Q: The target is a beta/gamma crystallin 'Greek key' domain-containing protein: MTSTGMNMMSKHRGSYRMRIYERENFGGQVSELMDDCDNIMDRFRMSNCMSCNVMEGHWLMYEQPQYRGRMMYVRPGEYRNFMHMGSSSMRFMSMRRITDSCY

The starting binder is a nanobody, numbered sequentially along its chain: QWQLVESGGGLVQAGGSLRLSCTASGRITSKSVMGWYRQTAGNEREWVAFIIEGGIKVYADSVKGRFTISRDNAKNTVYLQMNSLKPEDTAVYYCARWVDDERRGILYMYWGQGTPVTVSS

Modelled complex:
């Protein structure tokens, strides 16, 4: 128990908030995340995410539950669609915050 | 539009090593997100390892401790060092780069032609 702010330098950069949407272009069911979610169907009864608005933090989004499948990295901003080589949109089922201070 | 040239694939025995290289035609910056997918026949492309903003490295669980990703921004090159290779690592490995079209709100991923890796028992 040091009362020093040794945790302050790495933890204050860790605000996390994103809004996920069921369909492209912010359509369909909407939910908000402030921490990791290993299965949005379990947490929100949401079949998938196809668009999102990242308000705070950097995130990894995965096609399958439990952080598996194809992955996309997102940072604060609006994402109306996710496209692989200009083909069909990707759909995501799990999201993990990037909290690692390892650089 | 975006060119990515992979090299270093080949045939290797289980337990062996390979180093893949990917040279990008466009400039790589500290904000660039690049990395590797792999794909086996009849399956979806799986992420392997990426370097994201800030130089943070992320690895799929199946390759942690065996694969190391690195980047040389001066050479516009990303590397994947693959050690302790297993037959299940057999795949075509694609170098990938994200491009953020902020105006349209579309995040694109581009990849090269791929470099085949075969790990025999």
């Amino acid at each position: 128990m040091t009362s020093t702010g040794m945790n302050m330098m790495s933890k204050h950069r860790g605000s996390y908030r994103m809004r996920i949407y069921e369909r492209e272009n912010f359509g369909g069911q909407v939910s908000e995340l402030m921490d990791d979610c290993d299965n949005i169907m379990d947490r929100f009864r949401m079949s998938n995410c196809m668009s999102c608005n990242v308000m705070e933090g950097h995130w990894l989004m995965y096609e399958q539950p439990q952080y598996r499948g194809r992955m996309m990295y997102v940072r604060p901003g609006e994402y109306r669609n996710f496209m692989h080589m200009g083909s069909s949109s990707m759909r995501f089922m799990s999201m993990r915050r990037i909290t690692d201070s390892c650089y | 539009q975006w060119q990515l040239v992979e090299s270093g694939g080949g045939l290797v025995q289980a337990g062996g090593s390979l180093r893949l290289s990917c040279t990008a035609s466009g400039r790589i910056t500290s904000k660039s997100v690049m990395g590797w997918y792999r794909q086996t026949a009849g399956n979806e492309r799986e992420w392997v390892a990426f370097i994201i903003e800030g130089g943070i490295k992320v690895y799929a669980d199946s390759v942690k401790g065996r694969f190391t990703i690195s980047r040389d921004n001066a050479k516009n090159t990303v590397y994947l060092q693959m050690n302790s290779l297993k037959p299940e690592d057999t795949a075509v490995y694609y170098c990938a780069r994200w491009v953020d079209d902020e105006r349209r709100g579309i995040l694109y991923m581009y990849w090269g032609q791929g470099t085949p890796v075969t790990v025999s028992s």

A: All structures and effects on binding here are computed predictions, not laboratory measurements.

Q: The first trial makes I52R and L107I in the binder. I52, in CDR2, rests against target Y73. L107, in CDR3, touches target M72, Y79 and F82, while its backbone pairs with target N81 and M83. Are these edits expected to increase affinity?

A: No, a large decrease is expected. The variant has no reliable placement on the target, so its contacts are unknown, and neither edit can be singled out. The starting design remains the parent, the best design so far.

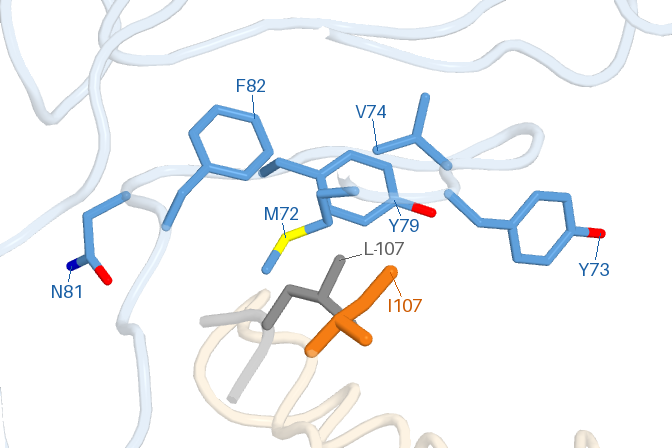
Binder edit L107I, with the old side chain gray, the new one orange, and target residues including M72, Y79 and F82 blue. Each close-up shows one of several predicted models, with close polar atoms joined by dashes; the text goes by what most predictions agree on, which may be fewer bonds.

Q: Binder R104, in CDR3, only grazes target R80. Is R104P likely to hurt the interaction?

A: Yes, it likely hurts it badly, and no dependable complex emerges. So slight a contact doesn't explain the loss; proline may restrict the backbone just before the stretch that pairs with the target.

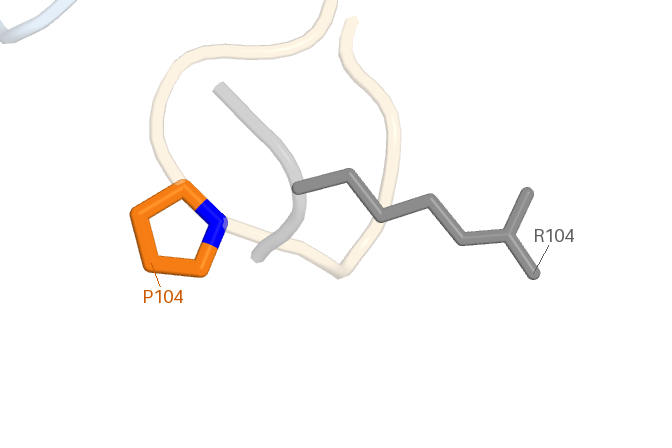
Binder edit R104P, laid onto the parent's pose, with no target residue near enough to draw.

Q: Imagine a binder differing from the parent only by I56F and L107S. I56, in CDR2, has no consistent partner, while L107 lies against target M72, Y79 and F82. How would its affinity compare?

A: It is predicted to be lower, with the binding geometry uncertain. Polar serine may suit that hydrophobic patch poorly, though I56F could also contribute.

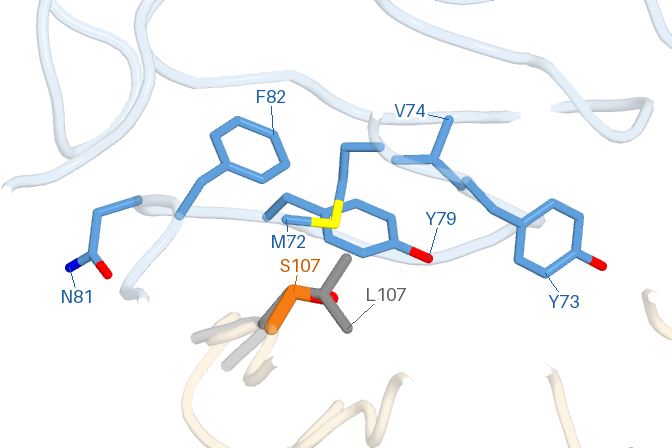
Binder edit L107S beside target M72, Y79 and F82.

Q: Is L107I alone, replacing the leucine that meets those same target residues, expected to increase affinity?

A: No, a decrease is expected, again without a trustworthy pose. Isoleucine matches leucine in size but branches next to the backbone, so shape is the likely problem.

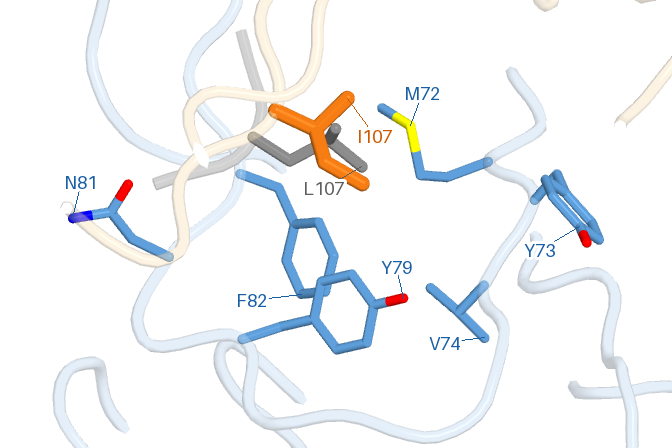
Binder edit L107I among target M72, Y79, N81 and F82.

Q: Binder I52 contacts target Y73, and binder Y108, in CDR3, contacts target M83. Are I52W and Y108L together likely to hurt the interaction?

A: Yes, the predicted harm is large, and the new contacts can't be established. Tryptophan may be too bulky beside target Y73, or leucine may cover target M83 less well than a ring does.

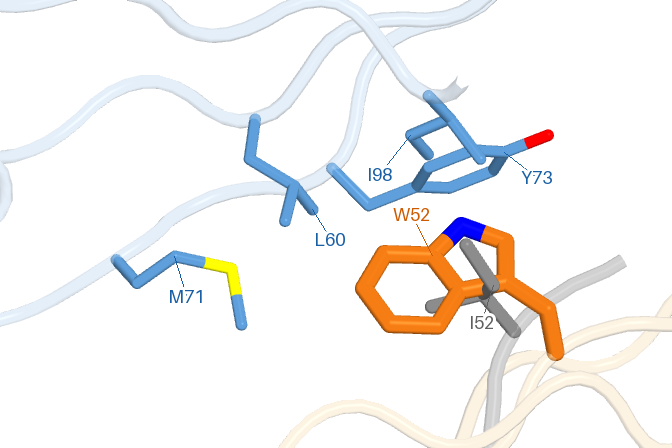
Binder edit I52W, laid onto the parent's pose, near target L60, M71, Y73 and I98.

Q: Suppose the edits are E53Y and I106L. Binder E53, in CDR2, touches target Y73 and R75, with a hydrogen bond to the first and a salt bridge to the second. Binder I106, in CDR3, lies on target N81 and M83. How would affinity compare?

A: Far lower than the parent's, in the prediction, with no convincing bound arrangement. Uncharged tyrosine cannot keep the salt bridge, a plausible cost that can't be separated from the effect of I106L.

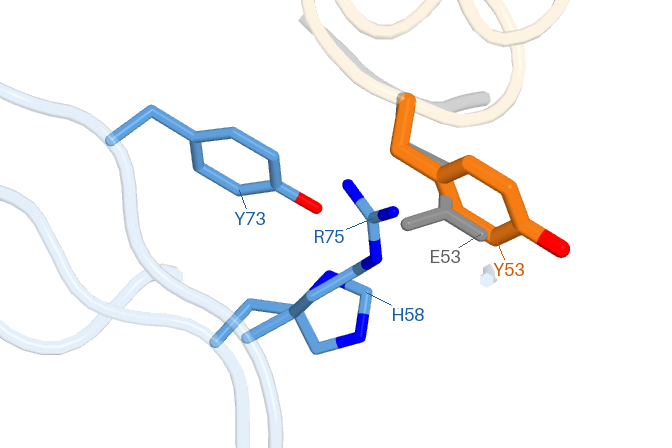
Binder edit E53Y with target H58, Y73 and R75.

Q: Next come I52L and M109E. Binder I52 touches target Y73. Binder M109, in CDR3, touches target M72 and H84 and pairs its backbone with target M83 and M85. Is an increase in affinity expected?

A: Yes, a large increase is expected, and this variant becomes the parent. L52 still meets target Y73. E109 keeps the backbone pairing, lies against target M72 and M90, and hydrogen-bonds to target H84. In the binder's framework, E46 now reaches target R68 and W47 bonds to the backbone of target Y67 and G69, although W111 leaves target M85. Glutamate's polar tip may suit this site, but the edits share the credit.

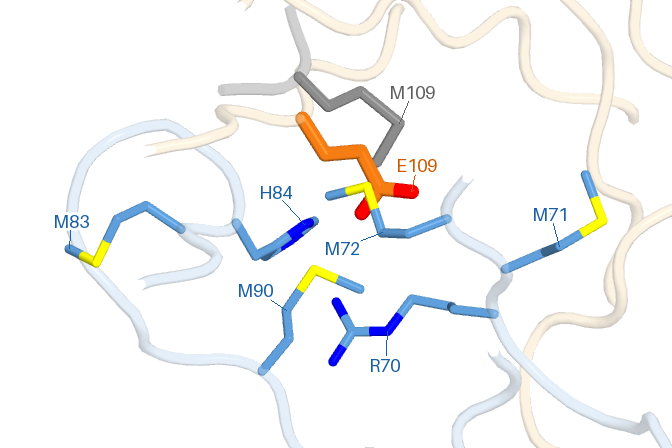
Binder edit M109E with target M72, M83, H84 and M90.

Q: In this parent, binder L107 still sits against target M72, Y79 and F82. Is L107A likely to hurt the interaction?

A: No, the predicted interaction stays about the same, and the parent keeps leucine. Alanine touches the same residues and preserves the backbone bonds to target N81 and M83. That pairing may matter more here than side-chain bulk.

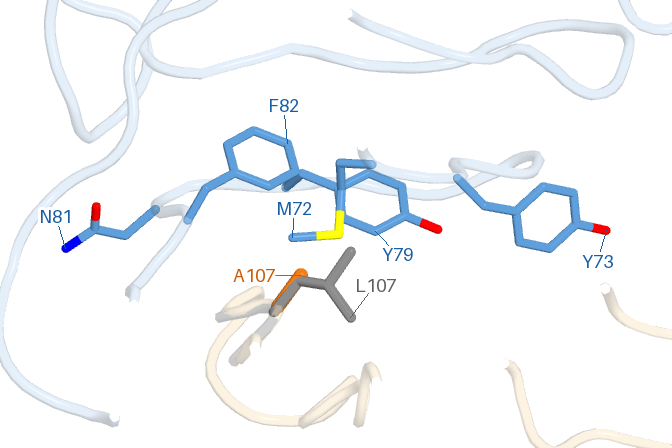
Binder edit L107A facing target M72, Y79 and F82.

Q: Binder Y108 covers target M83 and G86, and binder Y110, also in CDR3, covers target M85. Imagine Y108R with Y110R. How would affinity compare?

A: Much lower affinity is predicted. R108 only brushes target H84 and M85, R110 has no lasting partner, and binder E46 and W47 lose contacts around target R68 and G69. Charged, flexible arginines probably replace the rings poorly on this methionine-rich surface.

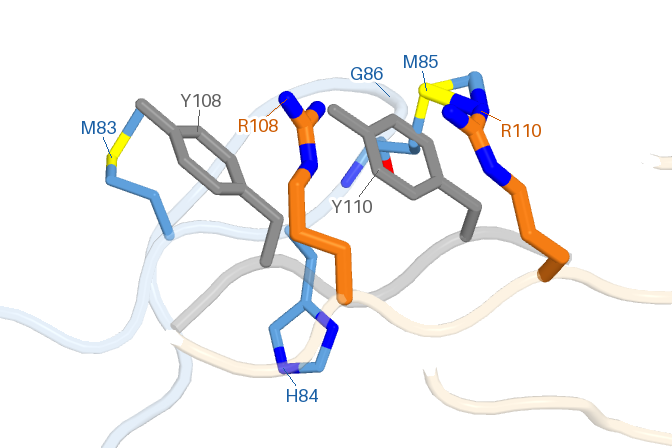
Binder edits Y108R and Y110R along target M83, H84, M85 and G86.

Q: Binder E109 touches target M72 and M90 and bonds to target H84, while binder Y110 rests on target M85. Are E109M and Y110S expected to increase affinity?

A: No, a large decrease is expected, and the binder's position becomes uncertain. Methionine gives up the carboxylate and serine gives up the ring; either loss could be responsible.

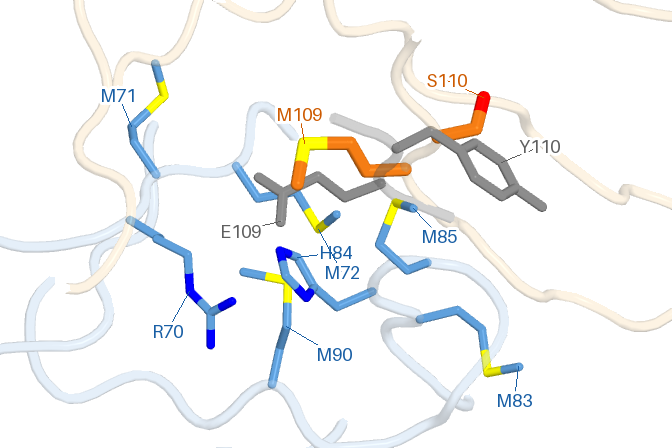
Binder edits E109M and Y110S near target M72, H84, M85 and M90.

Q: What about L107A with E109Q? Binder L107 meets target M72, Y79 and F82, and binder E109 meets target M72, H84 and M90. Is the pair likely to hurt the interaction?

A: Yes, it is predicted to. Both positions keep their backbone pairing, but A107 loses target M72, and Q109 trades glutamate's side-chain contacts for a bond to the backbone of target M71. Binder E102 also loses its salt bridge to target R75. Since L107A alone is neutral, E109Q is the likelier cause, at least alongside alanine.

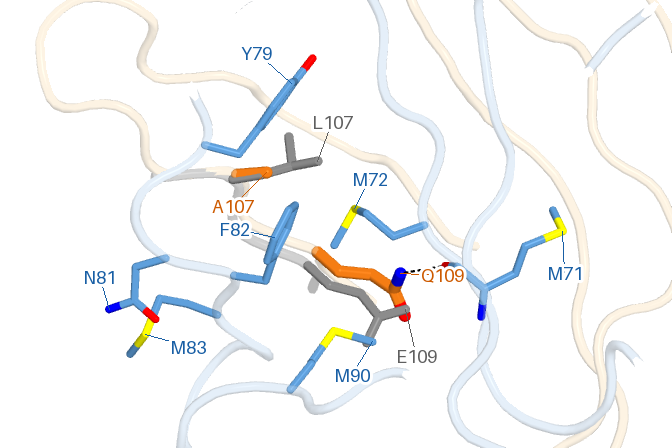
Binder edits E109Q and L107A with target M71, M72, Y79, F82 and M90.

Q: Binder V33, in CDR1, and binder L52 both lean on target Y73. Imagine a version with V33L and L52F. How would its affinity compare?

A: It is modelled as far lower. Both replacements still touch target Y73, and F52 also reaches target L60. However, binder E53 stops packing against that tyrosine, and binder W47 loses its bonds to target Y67 and G69. The added bulk may push the binder out of position.

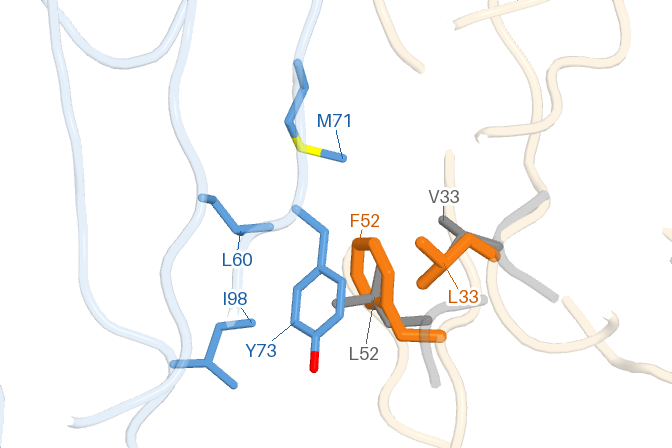
Binder edits L52F and V33L near target L60, M71, Y73 and I98.

Q: Binder W98, in CDR3, lies across target M71, M72 and Y73. Is W98Q expected to increase affinity?

A: Yes, an increase is expected, and the edit joins the parent. Q98 still touches target M72 and hydrogen-bonds to the backbone of target M71 and Y73. Its amide can both donate and accept, which probably suits this strand's available backbone groups. The gain comes despite binder E109 losing its contacts with target H84 and M90.

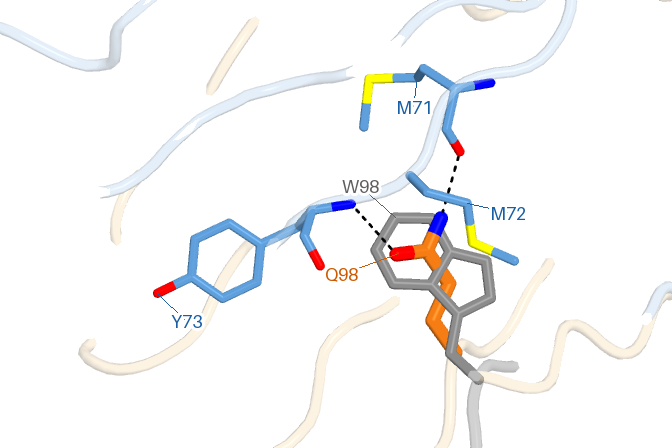
Binder edit W98Q against target M71, M72 and Y73.

Q: Binder T29, in CDR1, makes no regular contact, and binder Y108 lies over target M83 and G86. Are T29S and Y108K likely to hurt the interaction?

A: No, the modelled interaction is roughly unchanged, and neither edit is kept. S29 remains unengaged, K108 just skims target M72 and M83, and binder E53 loses its hydrogen bond to target Y73. The ring at 108 seems dispensable, hinting that Y110R matters more in the double arginine trial.

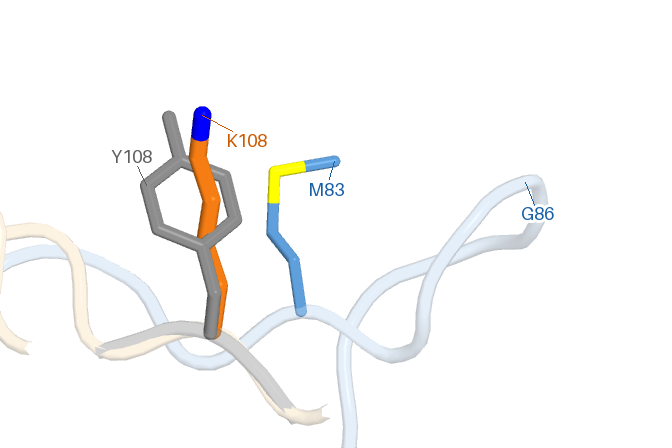
Binder edit Y108K beside target M83 and G86.

Q: Consider D100F and G105K, both in CDR3. Binder D100 hardly reaches target Y79, and binder G105 makes backbone hydrogen bonds with target R80 and N81. How would affinity compare with the parent's?

A: Higher affinity is predicted, so both edits carry forward. F100 rests against target Y79. K105 keeps the backbone bond to target R80 and lies along that residue, though its bond to target N81 goes, as does the one from binder E53 to target Y73. Extra packing from the ring, the lysine's hydrocarbon stem or both may explain the gain.

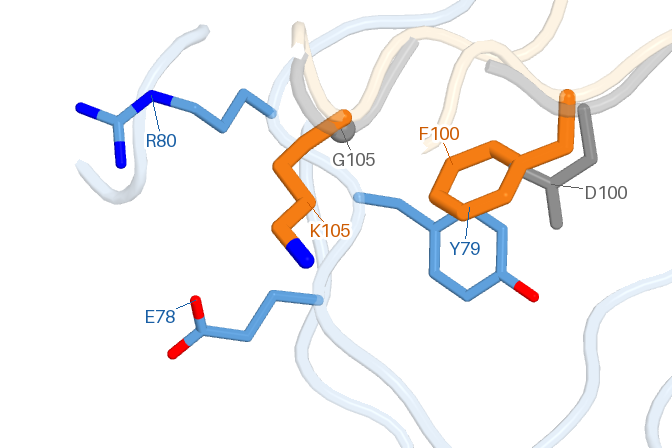
Binder edits G105K and D100F with target E78, Y79 and R80.

Q: Binder I56 now touches target S101 and Y103, while binder L107 remains on target M72, Y79 and F82. Are I56Q and L107Y expected to increase affinity?

A: No, a decrease is expected. Q56 keeps target S101 and bonds to target D100, but loses target Y103. Y107 retains leucine's contacts, adds target Y73 and V74, and bonds to the former's backbone. These contacts don't readily explain the drop; crowding at 107 or lost hydrophobic packing at 56 might.

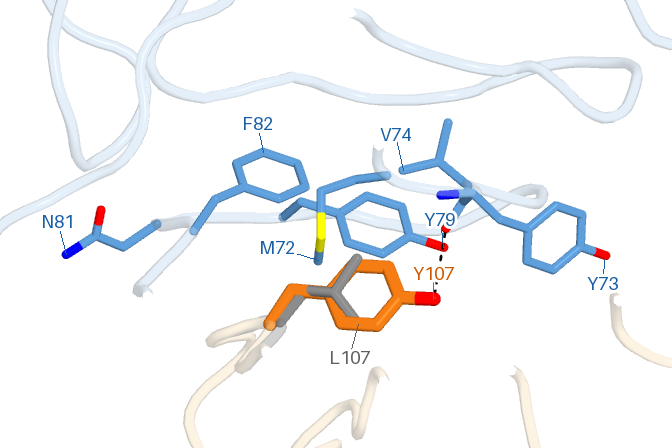
Binder edit L107Y among target M72, Y73, V74, Y79 and F82.

Q: Binder F50, in CDR2, sits on target M71, and binder Y110 on target M85. Are F50L and Y110H likely to hurt the interaction?

A: Yes, severely, according to the prediction. Both positions keep their partners, binder L50 and Q98 gain packing with target Y73, and binder K64 forms a salt bridge with target D100. But binder E46 loses its packing and salt bridge with target R68 and its bond to target G69. The original rings may fit the methionines better and help seat the framework.

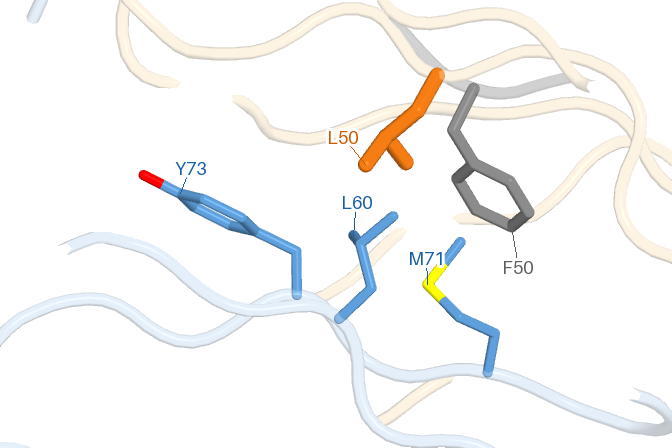
Binder edit F50L near target L60, M71 and Y73.

Q: Which design ranks highest overall?

A: The one carrying I52L, W98Q, D100F, G105K and M109E. Its interface is confidently modelled, and it is predicted to bind far better than the start.

Its sequence is: QWQLVESGGGLVQAGGSLRLSCTASGRITSKSVMGWYRQTAGNEREWVAFILEGGIKVYADSVKGRFTISRDNAKNTVYLQMNSLKPEDTAVYYCARQVFDERRKILYEYWGQGTPVTVSS

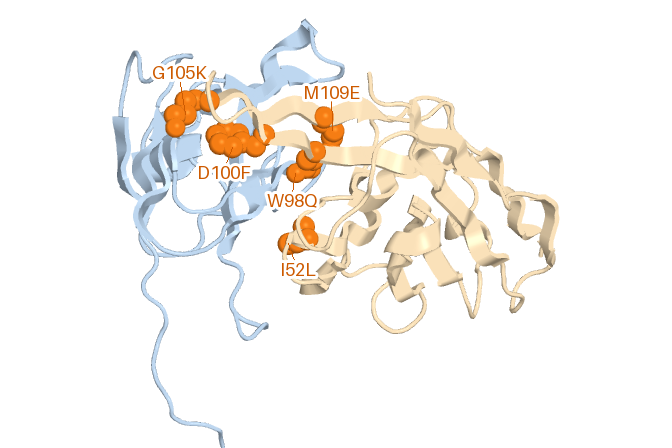
The whole final complex, with the target pale blue, the binder pale orange, and side chains that differ from the start as orange spheres.

Q: What does this target want from a binder?

A: The predictions favor a CDR3 whose backbone, at binder 105, 107 and 109, pairs with target R80, N81, M83 and M85. They favor leucine at 107, with alanine tolerated, glutamate at 109, and glutamine at 98 to bond with the backbone of target M71 and Y73. Binder F100 and K105 are favored together, against target Y79 and R80.

Around that core, they favor aromatic binder residues at 50 and 110 on target M71 and M85, modest aliphatic ones at 33 and 52 on target Y73, and glutamate at 53 opposite target R75. Framework E46 and W47 should stay engaged with the target loop from Y67 to G69.

They disfavor proline at binder 104 and isoleucine at 107. Less certainly, because the edits come in pairs, they disfavor large residues at 52, serine or tyrosine at 107, and replacing binder F50, E53 or Y110.